# Editing a minibinder against a PhzA/PhzB family protein

An exposed methionine, on a strand near a tryptophan and a tyrosine, marked the binding site on this PhzA/PhzB family protein from Microbacterium sp. A 78-residue minibinder met it with its third and fourth helices and the tail that followed them.

Target: MSSVDSEADRERERNRATVRRFFELPICDERRALYAEDGVKEMATHGMRWTGQEALRRGDEYNLQFDSGWHHKEPTIWATEDPKVFWVEVDGEGARSFGGCDPLPVGGPYVFRITLDNGKIKLLREWSVKPTPPQ

Starting binder: MTELEKLIEYAKEVGLDKLAKNIEEVIKNMTPEEVEELIPQILGLIMDELDQKDIKPSFEDFKELAKKYFGVEFFEED

Predicted complex (target, then binder):
Amino acid sequence: MSSVDSEADRERERNRATVRRFFELPICDERRALYAEDGVKEMATHGMRWTGQEALRRGDEYNLQFDSGWHHKEPTIWATEDPKVFWVEVDGEGARSFGGCDPLPVGGPYVFRITLDNGKIKLLREWSVKPTPPQ
Amino acid sequence: MTELEKLIEYAKEVGLDKLAKNIEEVIKNMTPEEVEELIPQILGLIMDELDQKDIKPSFEDFKELAKKYFGVEFFEED
Repeated sequence: MSSVDSEADRERERNRATVRRFFELPICDERRALYAEDGVKEMATHGMRWTGQEALRRGDEYNLQFDSGWHHKEPTIWATEDPKVFWVEVDGEGARSFGGCDPLPVGGPYVFRITLDNGKIKLLREWSVKPTPPQ
Repeated sequence: MTELEKLIEYAKEVGLDKLAKNIEEVIKNMTPEEVEELIPQILGLIMDELDQKDIKPSFEDFKELAKKYFGVEFFEED
């Protein structure tokens, strides 16, 4: 039992480092490479999904066209009993623009659940925790 | 109807009238070629506004454009 616990502990710490690295990086090839080839990003609150590296690349390329100054603040990362599963609370902030217009502020608090496999992100699921009443 | 016209109509139908008017003002002095290059930016701004307002896209043409330009698929949460 103890050798299995030690391996799980080592895996958990490697995975925690990957999760922290994700939030340290801007939108870039290195961040996208943290996902598995078939990795999935979901914005669960809004029902949006990107599946696989090509979809993730298109999403990143698009966001890079519009974002200015986007970044995550210091994340709070909670490990779980499963060495592959983490929860994260983090603020993001930045601005978006489209041609000819001043950037508009975007961002706010986020909760993530991140599941890794073989040291890569297999599922990153994001929720907004701020109230979002109907418009 | 062009892709741009579909996007402006979608913005109005989902209650983003100020955004739709701003888009119309920006493009009125542009050539068709210049406008075509803005379609991904316009689509993204509409999508971002819908996200902030928790409005799920219901129009198949909008979803098709979002997948074409953004790689995104829409789903219902369990």

Nothing here was measured: the structures were predicted, and the effect of each edit was inferred from those predictions.

In the starting model, binder Met47, Val72, Phe74 and Phe75 surrounded that methionine, target Met48, while binder Asp48 formed a salt bridge with target Arg96. Each round edited the parent, meaning the best binder up to that point.

## Round 1: Leu43Glu

For the Leu43Glu variant, predicted affinity declined sharply. Leu43, in the third helix, had made no consistent contact with the target, yet the variant could not be placed with confidence. The leucine may have supported the binder's own core, where a charge would be costly. The starting design remained the parent.

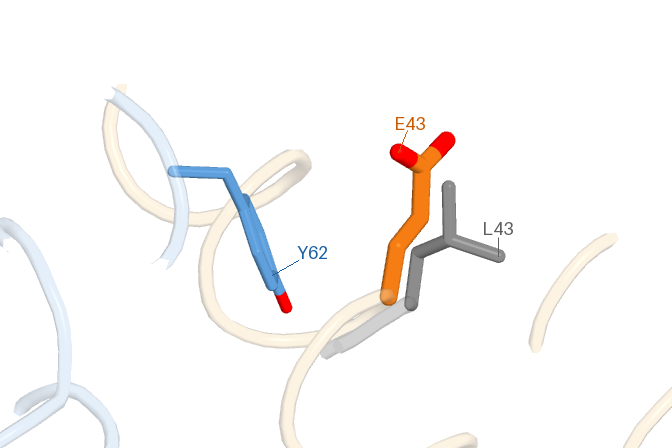
Leu43Glu overlaid on the parent's pose, with the old side chain gray, the new one orange and target Tyr62 blue. Dashes in these pictures mark polar contacts in a single prediction; the text follows the consensus of the predictions, so the two can differ.

## Round 2: Phe75Lys

The modelled interaction between the target and the Phe75Lys variant suffered badly. Phe75, in the tail, had rested against target Glu42, Gly47, Met48 and Arg49, its backbone hydrogen-bonded to that of Gly47. Lysine gave no reliable pose, probably because a flexible, charged chain could not replace a flat ring, and it was dropped.

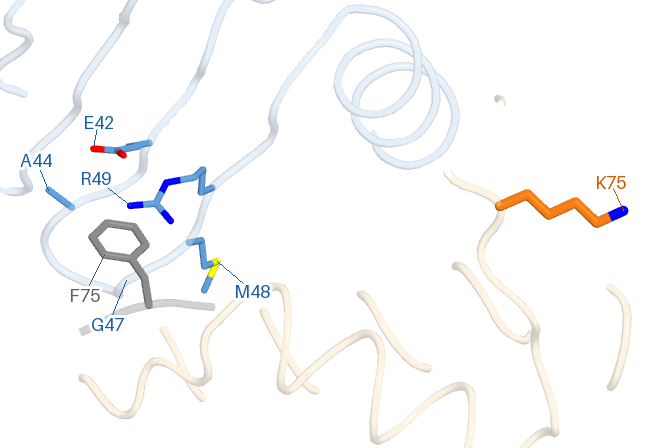
Phe75Lys overlaid on the parent's pose beside target Glu42, Gly47, Met48 and Arg49.

## Round 3: Phe75Ser

Predicted affinity for the Phe75Ser variant went down steeply. Again no convincing complex emerged. Since a small neutral residue also failed, the missing ring seemed a better explanation than lysine's charge alone. Phe75 stayed.

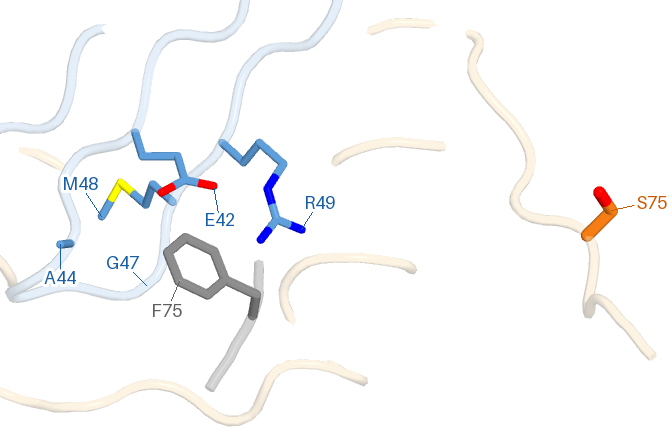
Phe75Ser superposed on the parent near target Glu42, Ala44 and Gly47 through Arg49.

## Round 4: Met47Phe/Glu73Leu

Compared with the parent, the binder carrying Met47Phe/Glu73Leu showed a large loss of predicted affinity. Binder Met47 had leaned on target Met48, and Glu73 had paired backbone to backbone with target Arg49. With two edits and no trustworthy pose, the blame could not be assigned, and neither was kept.

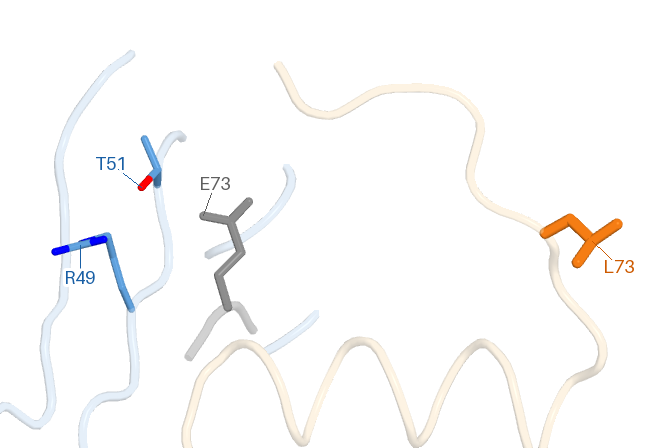
Glu73Leu overlaid on the parent's pose with target Arg49 and Thr51.

## Round 5: Lys53Tyr/Lys68Glu

Once Lys53Tyr/Lys68Glu was in the sequence, computed affinity was lower. The lysines had only grazed target Pro133 and Arg58, respectively. Now Tyr53 lay against the proline, Glu68 made a backbone hydrogen bond to the arginine, and binder Leu38 reached target Phe98. These added contacts did not explain the decline. The parent stood.

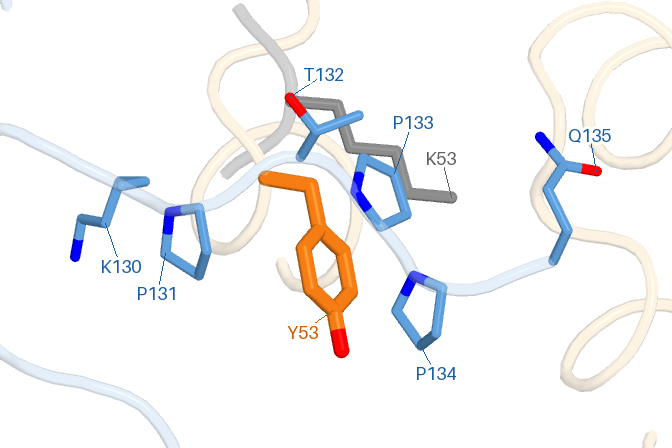
Lys53Tyr beside the target stretch from Lys130 to Gln135.

## Round 6: Gln52Gly

Gln52Gly greatly diminished predicted binding. The glutamine had merely brushed target Val106, and the glycine was just as marginal against target Lys130. Glycine favors helices poorly, so it may have loosened the end of the third helix, next to where binder Asp51 met target His46. The edit was discarded.

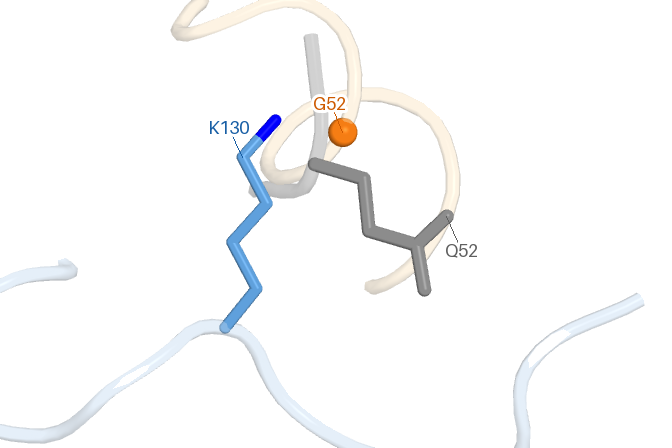
Gln52Gly near target Lys130, with the parent overlaid on the new pose.

## Round 7: Glu73Lys

For the Glu73Lys variant, computed affinity fell a long way. The parent's backbone bond to target Arg49 did not in itself require glutamate, but with lysine the binder had no dependable placement. Repulsion from the arginine was a plausible cause, and a preference for an acid here would also fit round 4. Glu73 was retained.

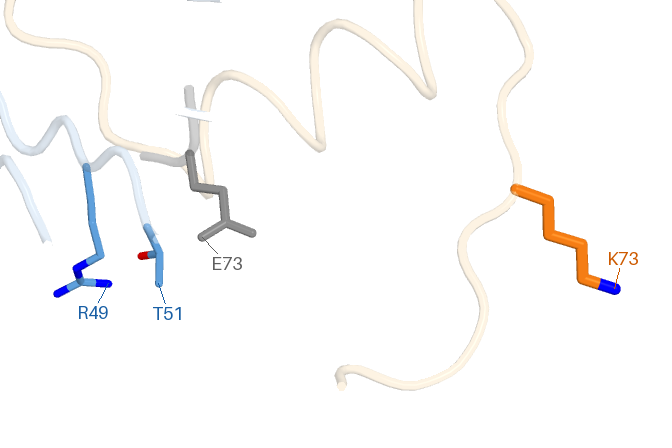
Glu73Lys superposed on the parent beside target Arg49 and Thr51.

## Round 8: Phe74His

The predicted interaction with the Phe74His variant suffered severely. Phe74 had lain against target Met48, and the variant's pose was uncertain. Histidine is aromatic but smaller and more polar, which presumably made it a poorer partner for methionine. It was not carried forward.

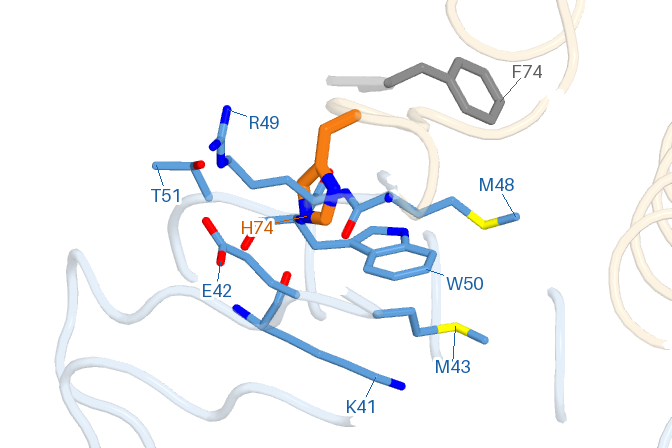
Phe74His overlaid on the parent's pose among target Lys41 through Met43 and Met48 through Thr51.

## Round 9: Phe70Tyr

Predicted affinity for the Phe70Tyr variant went up. This fourth-helix residue kept its backbone hydrogen bonds with target Trp50 and Gly59 and its packing against Tyr62, and added a hydrogen bond to Gln65. The hydroxyl apparently found a polar partner without sacrificing the ring's fit.

Further away, binder Asp51 settled against target Lys130, binder Asp54 formed a salt bridge with that lysine, and binder Leu45 shifted from target Phe98 to Gly99. These changes may also have helped. The variant became the parent.

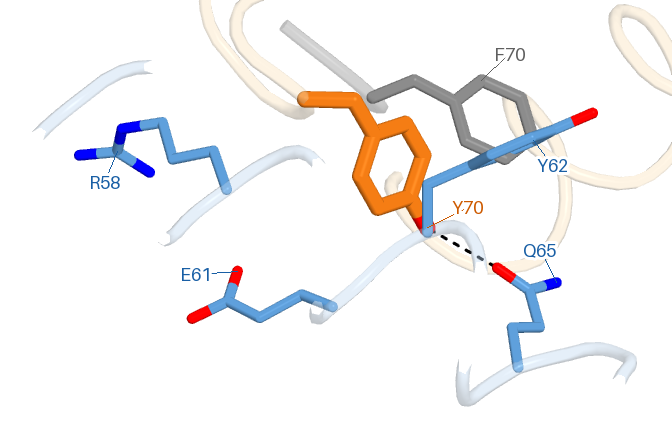
Phe70Tyr with target Arg58, Glu61, Tyr62 and Gln65.

## Round 10: Gln52Asp/Glu77Phe

Against the new parent, the binder carrying Gln52Asp/Glu77Phe showed a heavy loss of modelled affinity. Phe77 turned a glancing contact with target Ala44 into packing, while Asp52 gave up faint contacts with target Phe98, Pro131 and Pro133. Binder Leu45 no longer packed against target Gly99, nor Asp51 against Lys130. Aspartate, like glycine, might have weakened the helix, though its effect was not isolated. Both edits were dropped.

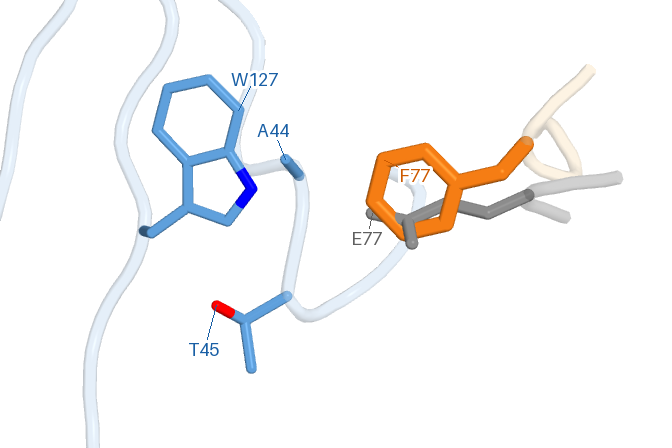
Glu77Phe near target Ala44, Thr45 and Trp127.

## Round 11: Leu50Ser/Phe75Tyr

With Leu50Ser/Phe75Tyr in the sequence, predicted affinity was higher. Binder position 50 made no lasting target contact before or after. Tyr75 preserved the phenylalanine's contacts, consistent with a need for a ring there, and nearby binder Glu77 gained a salt bridge to target Arg125. Neither edit could be credited alone, and both joined Phe70Tyr in the parent.

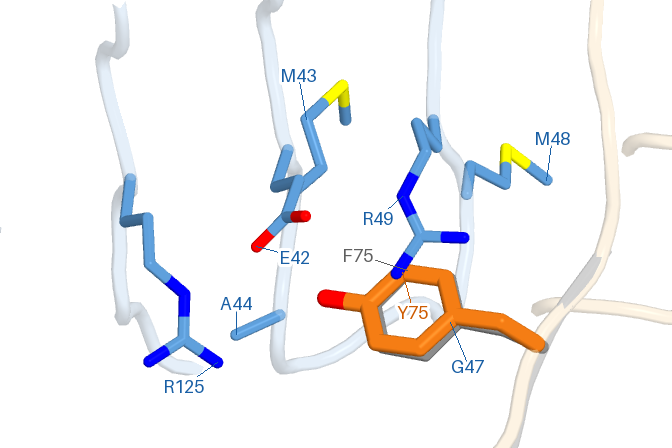
Phe75Tyr with target Glu42, Gly47, Met48, Arg49 and Arg125.

## Round 12: Gln41Glu/Asp51Ser

Computed binding was diminished by Gln41Glu/Asp51Ser. Asp51 had nestled against target His46, Met48 and Lys130, pairing its charge with the lysine, whereas serine kept only a hydrogen bond to His46. Glu41 lost the backbone hydrogen bond to target Gln65, although binder Leu45 picked up target Phe66. Either edit could have been responsible, and the parent was unchanged.

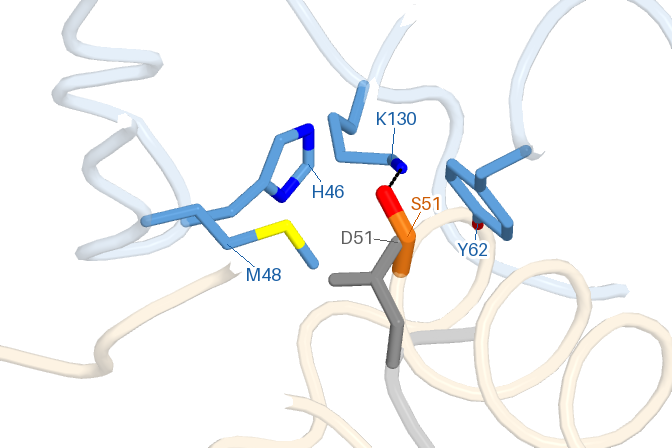
Asp51Ser among target His46, Met48, Tyr62 and Lys130.

## Round 13: Glu49Phe

For the Glu49Phe variant, modelled affinity declined steeply. Glu49 had no regular partner on the target, while the new ring reached target Phe98 and Gly99. The rest of the helix rearranged its contacts: Gln41 traded its hydrogen bond to target Gln65 for packing, Leu45 replaced Asp48 against target Phe66, and Asp51 stopped packing against target Lys130. The ring may have drawn the helix out of a better position, and it was rejected.

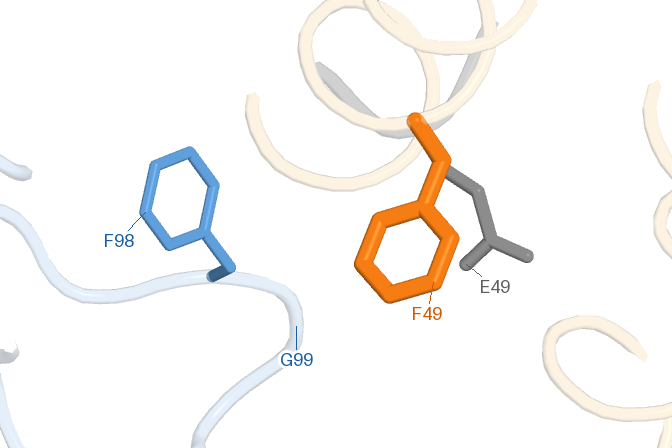
Glu49Phe beside target Phe98 and Gly99.

## Round 14: Asp48Leu

The computed interaction between the target and the Asp48Leu variant suffered. Leucine stayed against target Phe66 and added Phe98, and binder Gln41 and Leu45 gained packing too, but the salt bridge to target Arg96 was gone. Despite the aromatic surroundings, the charge pair seemed worth more than extra hydrophobic contact. Asp48 stayed.

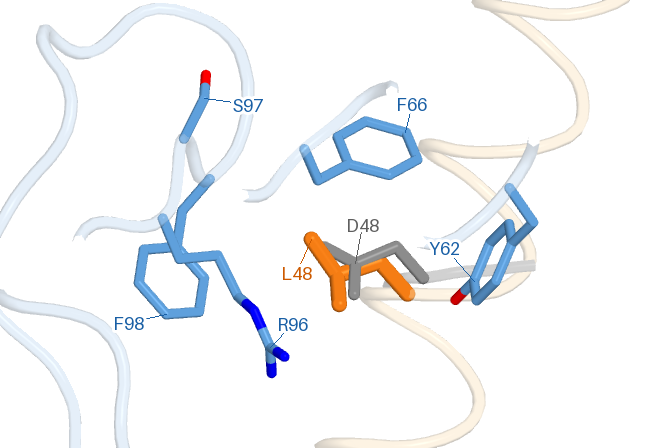
Asp48Leu with target Tyr62, Phe66, Arg96 and Phe98.

## Round 15: Gln41Glu/Glu49Phe

Predicted affinity for the Gln41Glu/Glu49Phe variant dropped far below the parent's. Glu41 lay against target Phe66 instead of bonding to Gln65, and this time Phe49 found no stable partner. Binder Lys68 gained a backbone hydrogen bond to target Arg58, but Asp48 left target Phe66, and Asp51 lost its packing and backbone bond with target Lys130. The resemblance to round 13 suggested that Phe49 was again disruptive. Neither edit was kept.

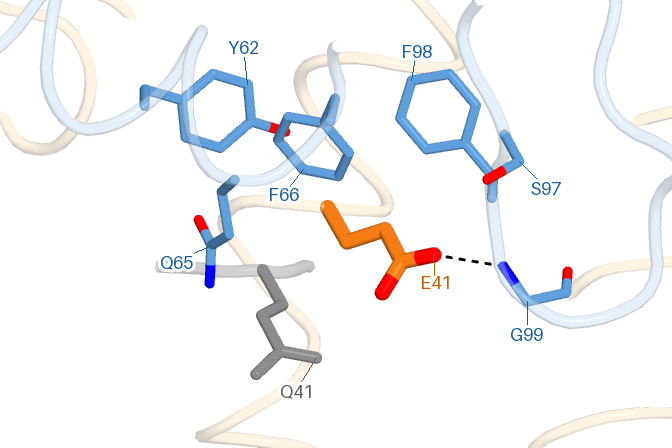
Gln41Glu near target Gln65, Phe66, Phe98 and Gly99.

## Round 16: Gly44Ala/Tyr69Ser

Relative to the parent, the binder carrying Gly44Ala/Tyr69Ser lost predicted affinity. Ala44 pressed against target Tyr62 and Phe66, which glycine had only skimmed, while Ser69 kept a faint contact with target Arg58 but not Glu61. Binder Gln41 lost its bond to target Gln65, and Asp51 its packing against Lys130. Binder Lys56 bonded to the backbone of target His46 but approached the like charge of Lys130. The effects could not be separated, and the pair was set aside.

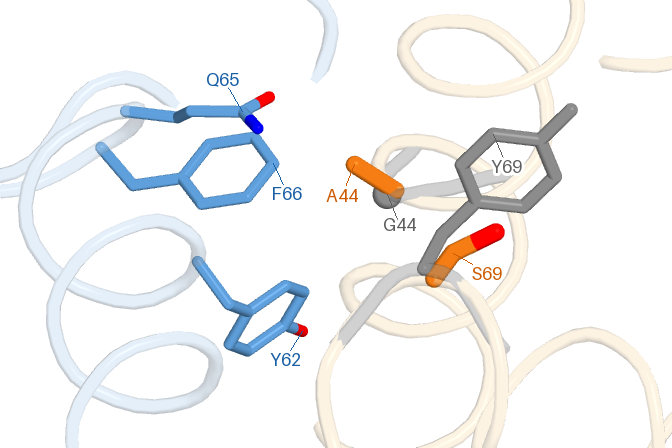
Gly44Ala/Tyr69Ser with target Tyr62, Gln65 and Phe66.

## Round 17: Asp48Asn

Once Asp48Asn was in place, expected affinity was lower. Asparagine still rested on target Phe66 and made hydrogen bonds with Tyr62, Arg96 and Ser97, but a neutral amide could not keep the salt bridge. Binder Asp51 also lost its packing and salt bridge with target Lys130. Together with the leucine result, this pointed to a need for negative charge, and the aspartate was retained.

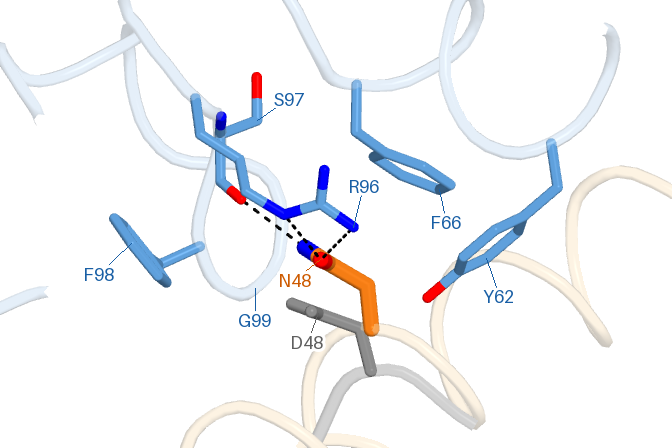
Asp48Asn among target Tyr62, Phe66, Arg96 and Ser97.

## Round 18: Gly44Phe

Gly44Phe weakened modelled binding. Where glycine had made only light contact, the ring met target Tyr62, Phe66, Arg96 and Phe98, and binder Pro40 and Leu43 also engaged Tyr62. In exchange, binder Gln41, Leu45 and Asp48 lost their respective contacts with target Gln65, Gly99 and Phe66. Bulk here probably shifted the helix, as alanine may have done. The parent was kept.

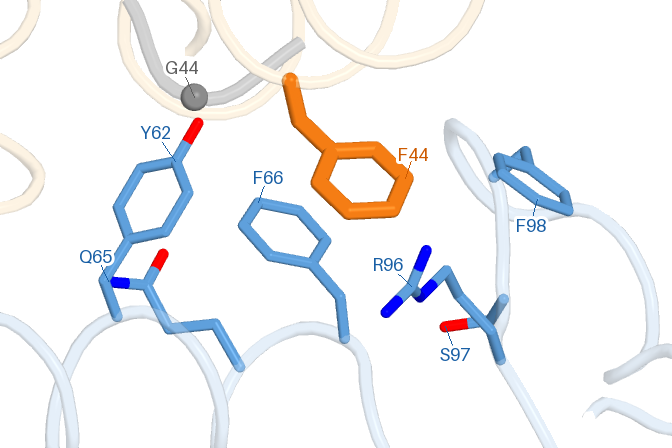
Gly44Phe with target Tyr62, Phe66, Arg96 and Phe98.

## The final design

The best design was Leu50Ser/Phe70Tyr/Phe75Tyr, from round 11. Its interface was confidently modelled, and it was predicted to bind far better than the starting design.

Final binder: MTELEKLIEYAKEVGLDKLAKNIEEVIKNMTPEEVEELIPQILGLIMDESDQKDIKPSFEDFKELAKKYYGVEFYEED

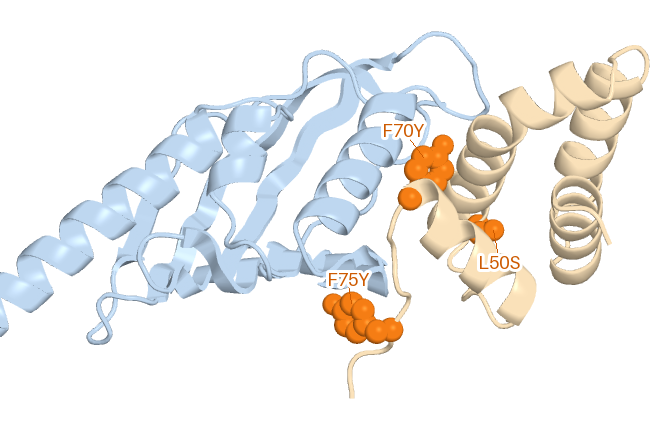
The whole final complex, with the target pale blue, the binder pale orange and the side chains changed from the start as orange spheres.

## What this target wanted

The predictions favored a tail that paired its backbone with target Gly47 and Arg49 and covered target Met48 with Val72, Phe74 and an aromatic ring at 75. Glutamate was preferred to lysine at binder position 73. At 70, tyrosine did better than phenylalanine, packing against target Tyr62 while hydrogen-bonding to Gln65.

Along the third helix and just beyond it, they favored acids facing the target's bases: Asp48 for Arg96 and, on less direct evidence, Asp51 and Asp54 for Lys130. Glycine at 44 was best left alone, as were Leu43, Glu49 and Gln52, although these made little target contact.

The predictions argued against neutralizing Asp48, replacing the tail's rings with smaller polar or charged residues, putting glycine at 52, and adding bulky hydrophobic groups at 44 or 49, even when those created new contacts.